The starting design was a 93-residue minibinder that laid two helices against its target, a DUF4325 domain-containing protein from Pseudomonadota.

Target sequence: MHIFIKDLVGANALTMTDGQKVFDAIHPNLKRDEAVILDFEGVNIFATPFFNAAVGRLLSDLSSDVLRDRLIFRNLSPLGSSVLRRVIENAKEYYGSTAAGRKIVDDAIADPHSHR

Starting binder sequence: SDDEEEEELLKEFEKGIAILLKEYDKKAEKLGKKFRKIIKELDKNGESDEAKEKALKEFLRELYKFEKDFDKDAHKILREYNKKKKRLRKRKQ

Predicted starting complex, target first:
């Protein structure tokens, strides 16, 4: 799957509402462990609310390994990459804390005989 | 020149968005610090996953309020920019 962000939301990746459009377009494919390319050709501005909705929310029910391996970003400027990295790091912390089953399993993998 | 005017208009637009982002990011960071303290305390006390989920939902509800405000203000700036840009391009024709 190859999505041009400009075609979906225009040249300015700003809003939570536009981020939700991207999320809705890609989440089903990622749930099936299918690769998705997000192409930012022609996108000029990259805002935290957009990335929180489009990408950060994926970590509410997908692992960071799925995103690393299946979600590919193309033509993202260094500024856009910096914003995206910060968004993903925050989302790992927030959603990891409340995906307690996933967090508990992750802790058990690091120390599989731990009981606390 | 008309090209210089369009570039100046773009810079004003970008500055307006950057101000909104700075204010949003500051509020979101403060809220995130509050959330981290709550989760840390819940973990220390051995609280249930349900309690942590409730804390996350409250954090997200407040964050969504900040994002709605940002969306509204960003759309206002974008509409004004697009109107000015459209008028400038008509003068070139």
């Amino acid at each position: 799957m190859h999505i041009f962000i400009k075609d979906l939301v225009g040249a300015n990746a700003l809003t939570m509402t536009d981020g939700q459009k991207v999320f809705d377009a890609i989440h089903p494919n990622l749930k099936r462990d299918e690769a998705v390319i997000l192409d930012f050709e022609g996108v000029n501005i990259f805002a935290t609310p957009f990335f929180n909705a489009a990408v950060g929310r994926l970590l509410s029910d997908l692992s960071s390994d799925v995103l690393r391996d299946r979600l590919i970003f193309r033509n993202l400027s260094p500024l856009g990459s910096s914003v995206l990295r910060r968004v993903i790091e925050n989302a790992k912390e927030y959603y990891g804390s409340t995906a307690a089953g996933r967090k508990i399993v992750d802790d058990a993998i690091a120390d599989p005989h731990s009981h606390r | 020149s008309d090209d210089e005017e369009e570039e100046e208009l773009l810079k004003e637009f970008e500055k307006g968005i950057a101000i909104l982002l700075k204010e949003y990011d500051k509020k979101a960071e403060k809220l995130g610090k509050k959330f981290r303290k709550i989760i840390k305390e819940l973990d220390k006390n051995g609280e249930s996953d349900e309690a942590k989920e409730k804390a996350l939902k409250e954090f997200l509800r407040e964050l969504y309020k900040f994002e709605k405000d940002f969306d509204k203000d960003a759309h206002k700036i974008l509409r004004e920019y697009n109107k000015k840009k459209k008028r400038l391009r008509k003068r070139k024709q």

All structures and binding outcomes described here were computed, not measured in a laboratory.

On binder helix 1, Phe13, Ile17, Leu21 and Tyr24 covered target Asn12, Leu14, Ile45 and Ala47 through Pro49. Binder Asp25 hydrogen-bonded to target Thr48, while binder Phe35 and Arg36 met target Tyr94 and Glu93. On helix 2, Leu56, Phe59 and Leu60 rested against target Tyr94, Tyr95 and Thr98. Farther along, binder Tyr64, Glu67, Phe70, Asp71 and His75 made nonpolar and polar contacts around target Leu14 through Thr17, Pro49, Asn52 and Arg57.

## Design 1: Leu56Phe

There was reason to expect that Leu56Phe made binding weaker. In helix 2, the leucine had lain against target Tyr95 and Thr98, whereas the phenylalanine met Tyr94 instead. The larger, flat ring may not have fitted the space the leucine used. The starting design remained the running best.

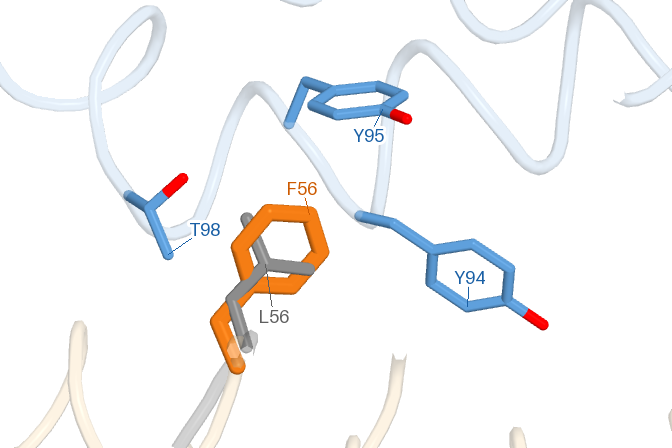
Leu56Phe beside target Tyr94, Tyr95 and Thr98, with the old side chain in gray, the new one in orange and target residues in blue. The close-ups each come from a single predicted structure, whose polar contacts are dashed; the text goes by what most predictions agree on, which may be fewer bonds.

## Design 2: Leu60Met

The binder was changed by Leu60Met, with no net effect on predicted binding. Methionine kept this helix 2 position against target Tyr95 and also reached Val105. Either hydrophobic chain seemed to serve here, and the swap was not carried forward.

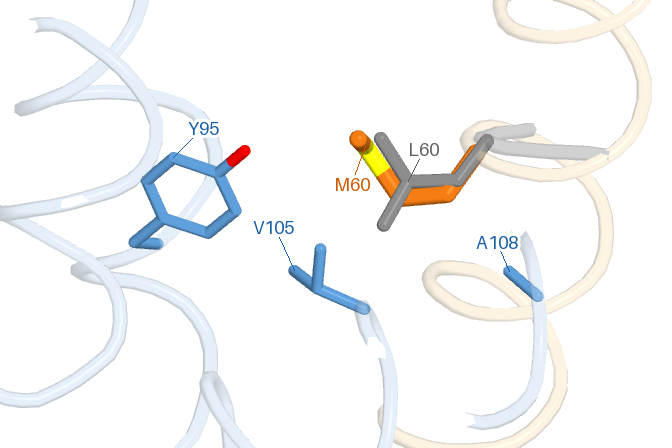
Leu60Met near target Tyr95, Val105 and Ala108, with the old binder laid onto the new pose.

## Design 3: Glu14Met

Glu14Met was predicted to disfavor complex formation. The glutamate on helix 1 had only grazed target Ile45, while methionine settled against it. Such a nonpolar pairing would ordinarily help, so the contacts did not explain the result. Glutamate was retained.

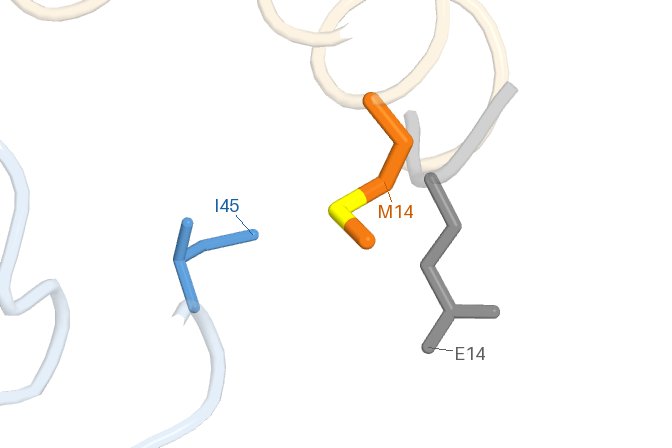
Glu14Met beside target Ile45.

## Design 4: Leu9Ile

Leu9Ile gave a binder modelled as tighter than the running best. Neither isomer made lasting contact with the target from this site early in helix 1. Elsewhere, binder Arg61 gained a salt bridge to target Asp111, although how the swap could have caused this was unclear. This design became the running best.

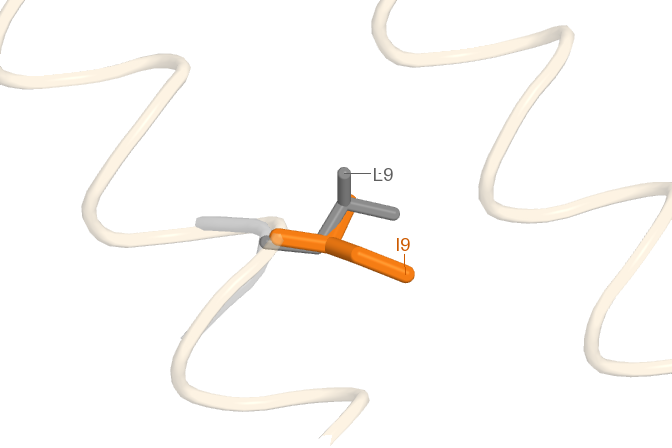
Leu9Ile, with the old binder laid onto the new pose and no target residue close enough to draw.

## Design 5: Phe70Leu

When Phe70Leu was put into the binder, predicted affinity fell sharply. The ring on helix 2 had spanned target Leu14 and Pro49, but leucine reached only Pro49. Binder Asp25 also lost its hydrogen bond to target Thr48, binder Glu67 its salt bridge to Arg57, and binder Asp71 its packing against Met16. The broad ring may have helped seat both helices, and the swap was dropped.

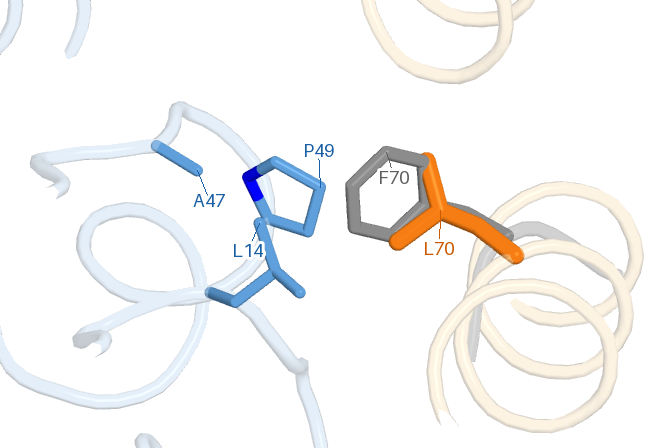
Phe70Leu among target Leu14, Ala47 and Pro49.

## Design 6: Lys52Arg and Phe59Tyr

The variant with Lys52Arg and Phe59Tyr, both in helix 2, was predicted to bind the target worse. The lysine had brushed target Ser97 and Thr98, while arginine found no stable partner. Tyrosine stayed against target Tyr94, as phenylalanine had. Binder Glu53, Leu56 and Arg61 lost their respective contacts with target Ala100, Thr98 and Asp111, suggesting a shift along the helix. Neither swap could be singled out, and neither was kept.

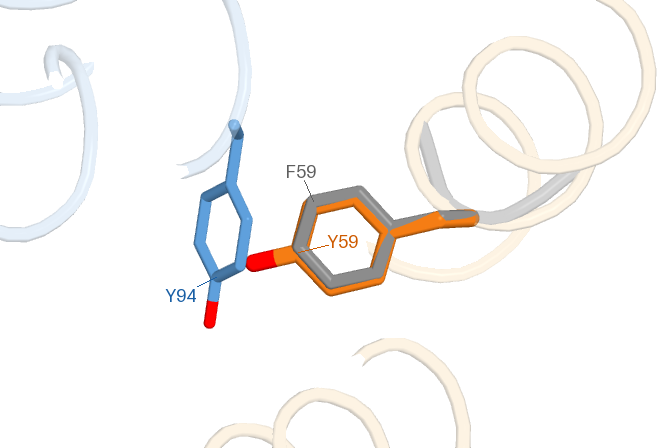
Phe59Tyr beside target Tyr94.

## Design 7: Tyr24Leu and Phe59Ala

There was reason to expect that Tyr24Leu with Phe59Ala made binding much weaker. On helix 1, leucine kept the tyrosine's contact with target Pro49 but gave up Thr48 and a hydrogen bond to Asn52. On helix 2, alanine scarcely reached target Tyr94, where the ring had rested. Binder Leu56, Arg61 and Tyr64 also parted from target Ile104, Asp111 and Ile109. Lost aromatic surface was a plausible cause, though this design did not separate the swaps. Both were dropped.

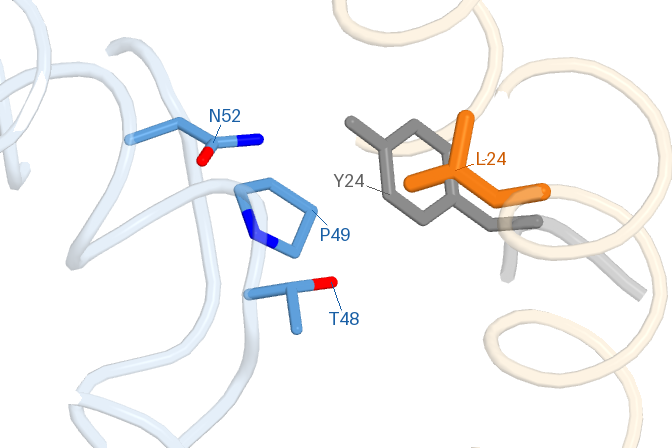
Tyr24Leu near target Thr48, Pro49 and Asn52.

## Design 8: Tyr24Phe

The binder was changed by Tyr24Phe, and what followed was enhanced binding in the prediction. Removing the hydroxyl ended the hydrogen bond to target Asn52, but the ring still covered Thr48 and Pro49. That bond may not have repaid the cost of stripping water from the hydroxyl. Phe24 joined Ile9 in the running best.

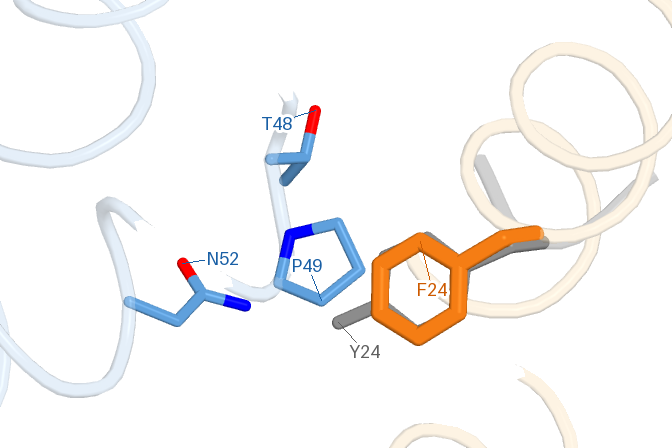
Tyr24Phe near target Thr48, Pro49 and Asn52.

## Design 9: Phe35Tyr and Leu63Pro

Phe35Tyr with Leu63Pro was predicted to strongly disfavor complex formation. Binder Phe35 in helix 1 had leaned on target Tyr94, and Leu63 in helix 2 had lightly touched target Asn52. The new binder could not be placed reliably, so its contacts were unknown. Proline lacks the backbone hydrogen that a helix uses for bonding and may have disrupted helix 2, but its effect was not isolated. Neither swap was kept.

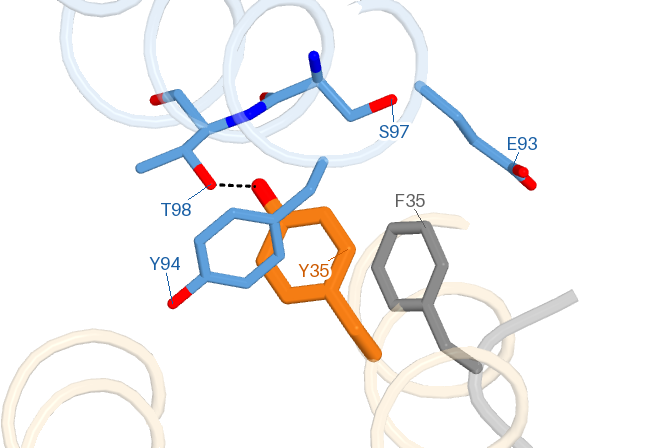
Phe35Tyr with target Glu93, Tyr94, Ser97 and Thr98.

## Design 10: Phe24Gln

Phe24Gln gave a binder modelled as looser than the running best. Glutamine still met target Pro49 but no longer Thr48. Binder Leu60 traded target Tyr95 for Ala108, binder Glu67 exchanged its Arg57 salt bridge for contact with Pro49, and binder Lys68 reached target Met16. A flexible polar chain probably covered this patch less well than a ring, and Phe24 stayed.

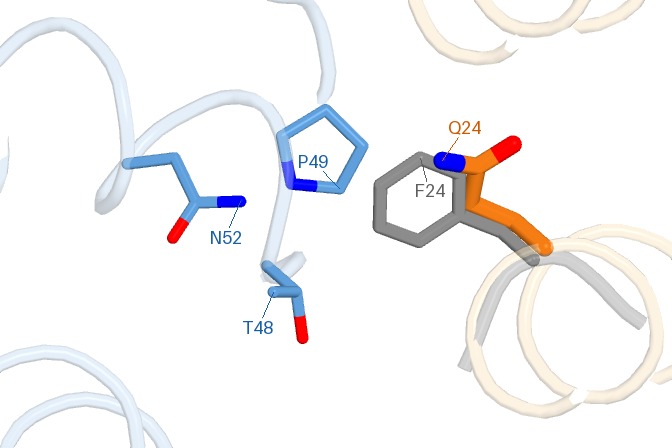
Phe24Gln near target Thr48, Pro49 and Asn52.

## Design 11: Asp25Glu

When Asp25Glu was put into helix 1, computed affinity fell steeply. Like the aspartate in the running best, glutamate hydrogen-bonded to target Thr48 and formed a salt bridge with Arg86, and it added packing against Thr48. The contacts therefore did not account for the loss, although the longer chain may have made them with poorer geometry. The swap was discarded.

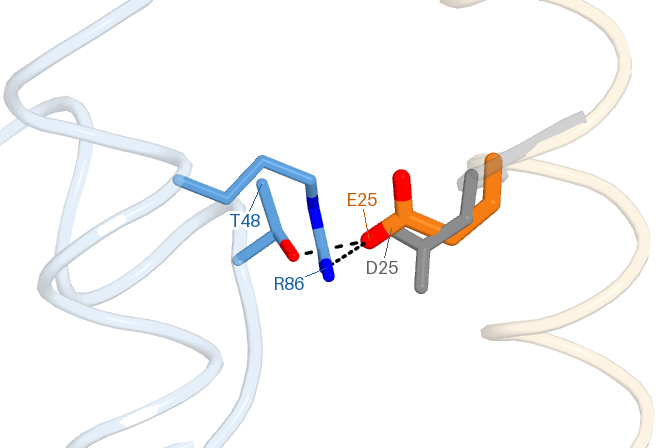
Asp25Glu with target Thr48 and Arg86.

## Design 12: Phe70Leu alongside Phe24

The Phe70Leu variant, this time made in the binder carrying Phe24, was predicted to bind far worse. Phenylalanine had bridged target Leu14 and Pro49, and with leucine no dependable arrangement of the complex emerged. This supported a seating role for the ring at position 70, which was retained.

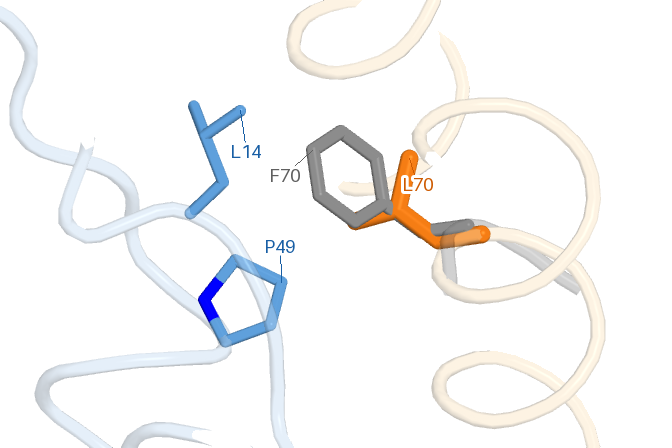
Phe70Leu with target Leu14 and Pro49.

## Design 13: Phe24Ala and Tyr64Val

There was reason to expect that Phe24Ala with Tyr64Val made binding far weaker. Alanine lost the ring's hold on target Thr48 and Pro49. On helix 2, the tyrosine had rested on target Met16 and Ile109, whereas valine only skimmed Met16 and Arg57. Binder Glu67 and Lys68 gained target Pro49 and Met16, but binder Phe13 and Arg61 lost Asn12 and Ala108. Shrinking two large side chains probably left the interface underfilled, with each swap's share unknown. Both were dropped.

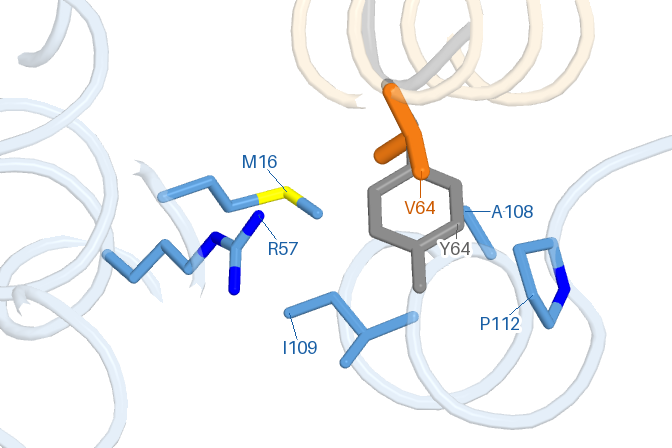
Tyr64Val among target Met16, Arg57, Ala108, Ile109 and Pro112.

## Design 14: Phe59Ala

The binder was changed by Phe59Ala alone, and predicted binding stayed about the same. The ring's packing against target Tyr94 dwindled to a faint touch, so that contact apparently contributed little. This pointed to Tyr24Leu as the likelier source of the loss in design 7, although the backgrounds differed. The running best was unchanged.

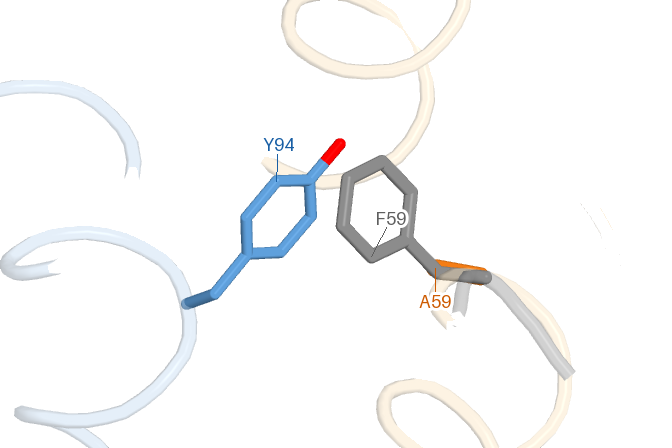
Phe59Ala beside target Tyr94.

## Design 15: Leu10Tyr and Gly32Leu

Leu10Tyr with Gly32Leu, both in helix 1, was predicted to favor complex formation. Binder Leu10 had made no consistent contact, while tyrosine just reached target Asn44 and Ile45. Binder Gly32 had been at the edge of target Tyr94, and leucine there lay against Asn90. Binder Leu60 also gained target Tyr94. Leucine may have filled a gap and steadied the helix, but neither swap was tested alone. Both entered the running best.

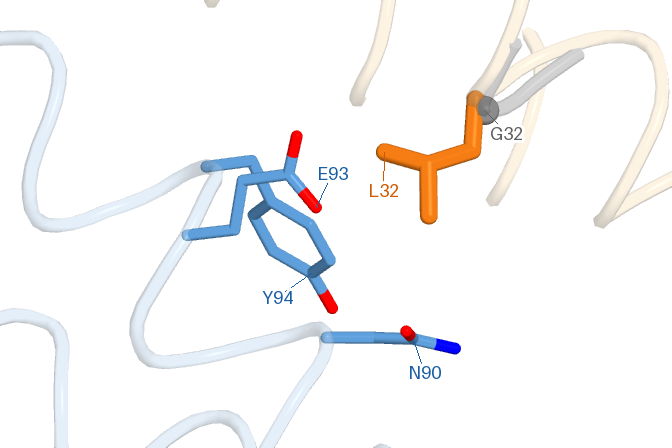
Gly32Leu near target Asn90, Glu93 and Tyr94.

## Design 16: Asp25Gln

Asp25Gln gave a binder modelled as much looser than the running best. The neutral amide lost both the salt bridge to target Arg86 and the hydrogen bond to Thr48, which it now only brushed. Together with Asp25Glu, this suggested that the site needed both a negative charge and a short chain. Aspartate was retained.

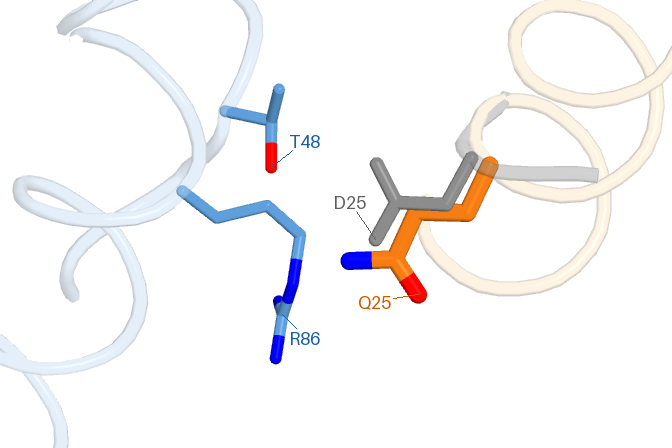
Asp25Gln with target Thr48 and Arg86.

## The overall best design

Design 15 was the best overall, carrying Leu9Ile, Leu10Tyr, Tyr24Phe and Gly32Leu. It was predicted to bind far better than the starting design, and its interface was modelled with confidence.

Final binder sequence: SDDEEEEEIYKEFEKGIAILLKEFDKKAEKLLKKFRKIIKELDKNGESDEAKEKALKEFLRELYKFEKDFDKDAHKILREYNKKKKRLRKRKQ

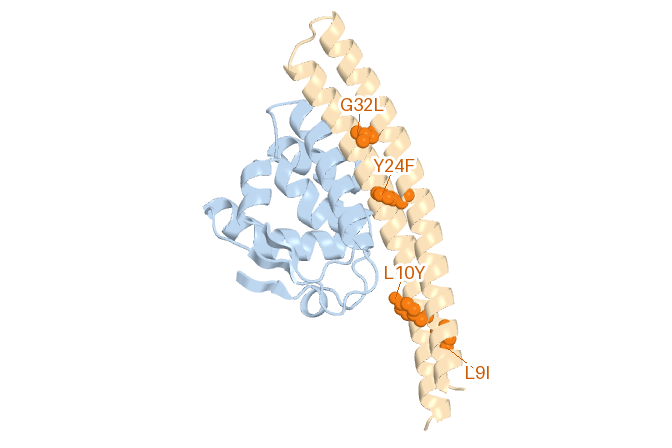
The whole final complex, with the target in pale blue, the binder in pale orange and side chains that differ from the start as orange spheres.

## What the target wanted from a binder

The predictions favored phenylalanine at binder positions 24 and 70, both against target Pro49 and extending to Thr48 and Leu14 respectively. They also favored a short acid at position 25, paired with target Thr48 and Arg86. Leucine was preferred to phenylalanine at 56, while 60 accepted methionine and 59 accepted alanine. Isoleucine at 9 helped for no evident reason, and Tyr10 with Leu32 helped as a pair. Binder Glu67 and Asp71 supplied polar bonds to target Asn52, Arg57, Met16 and Thr17, but were never swapped, so their importance remained untested.

The predictions argued against shrinking the ring positions 24 and 70, placing a polar group at 24, lengthening the side chain at 25 with or without its charge, and using methionine at 14. Proline at 63 and valine at 64 were suspect, though each was seen only in combination. Added contacts alone did not ensure better predicted binding, which appeared to depend most on side chains of the proper shape and length around target Thr48 and Pro49.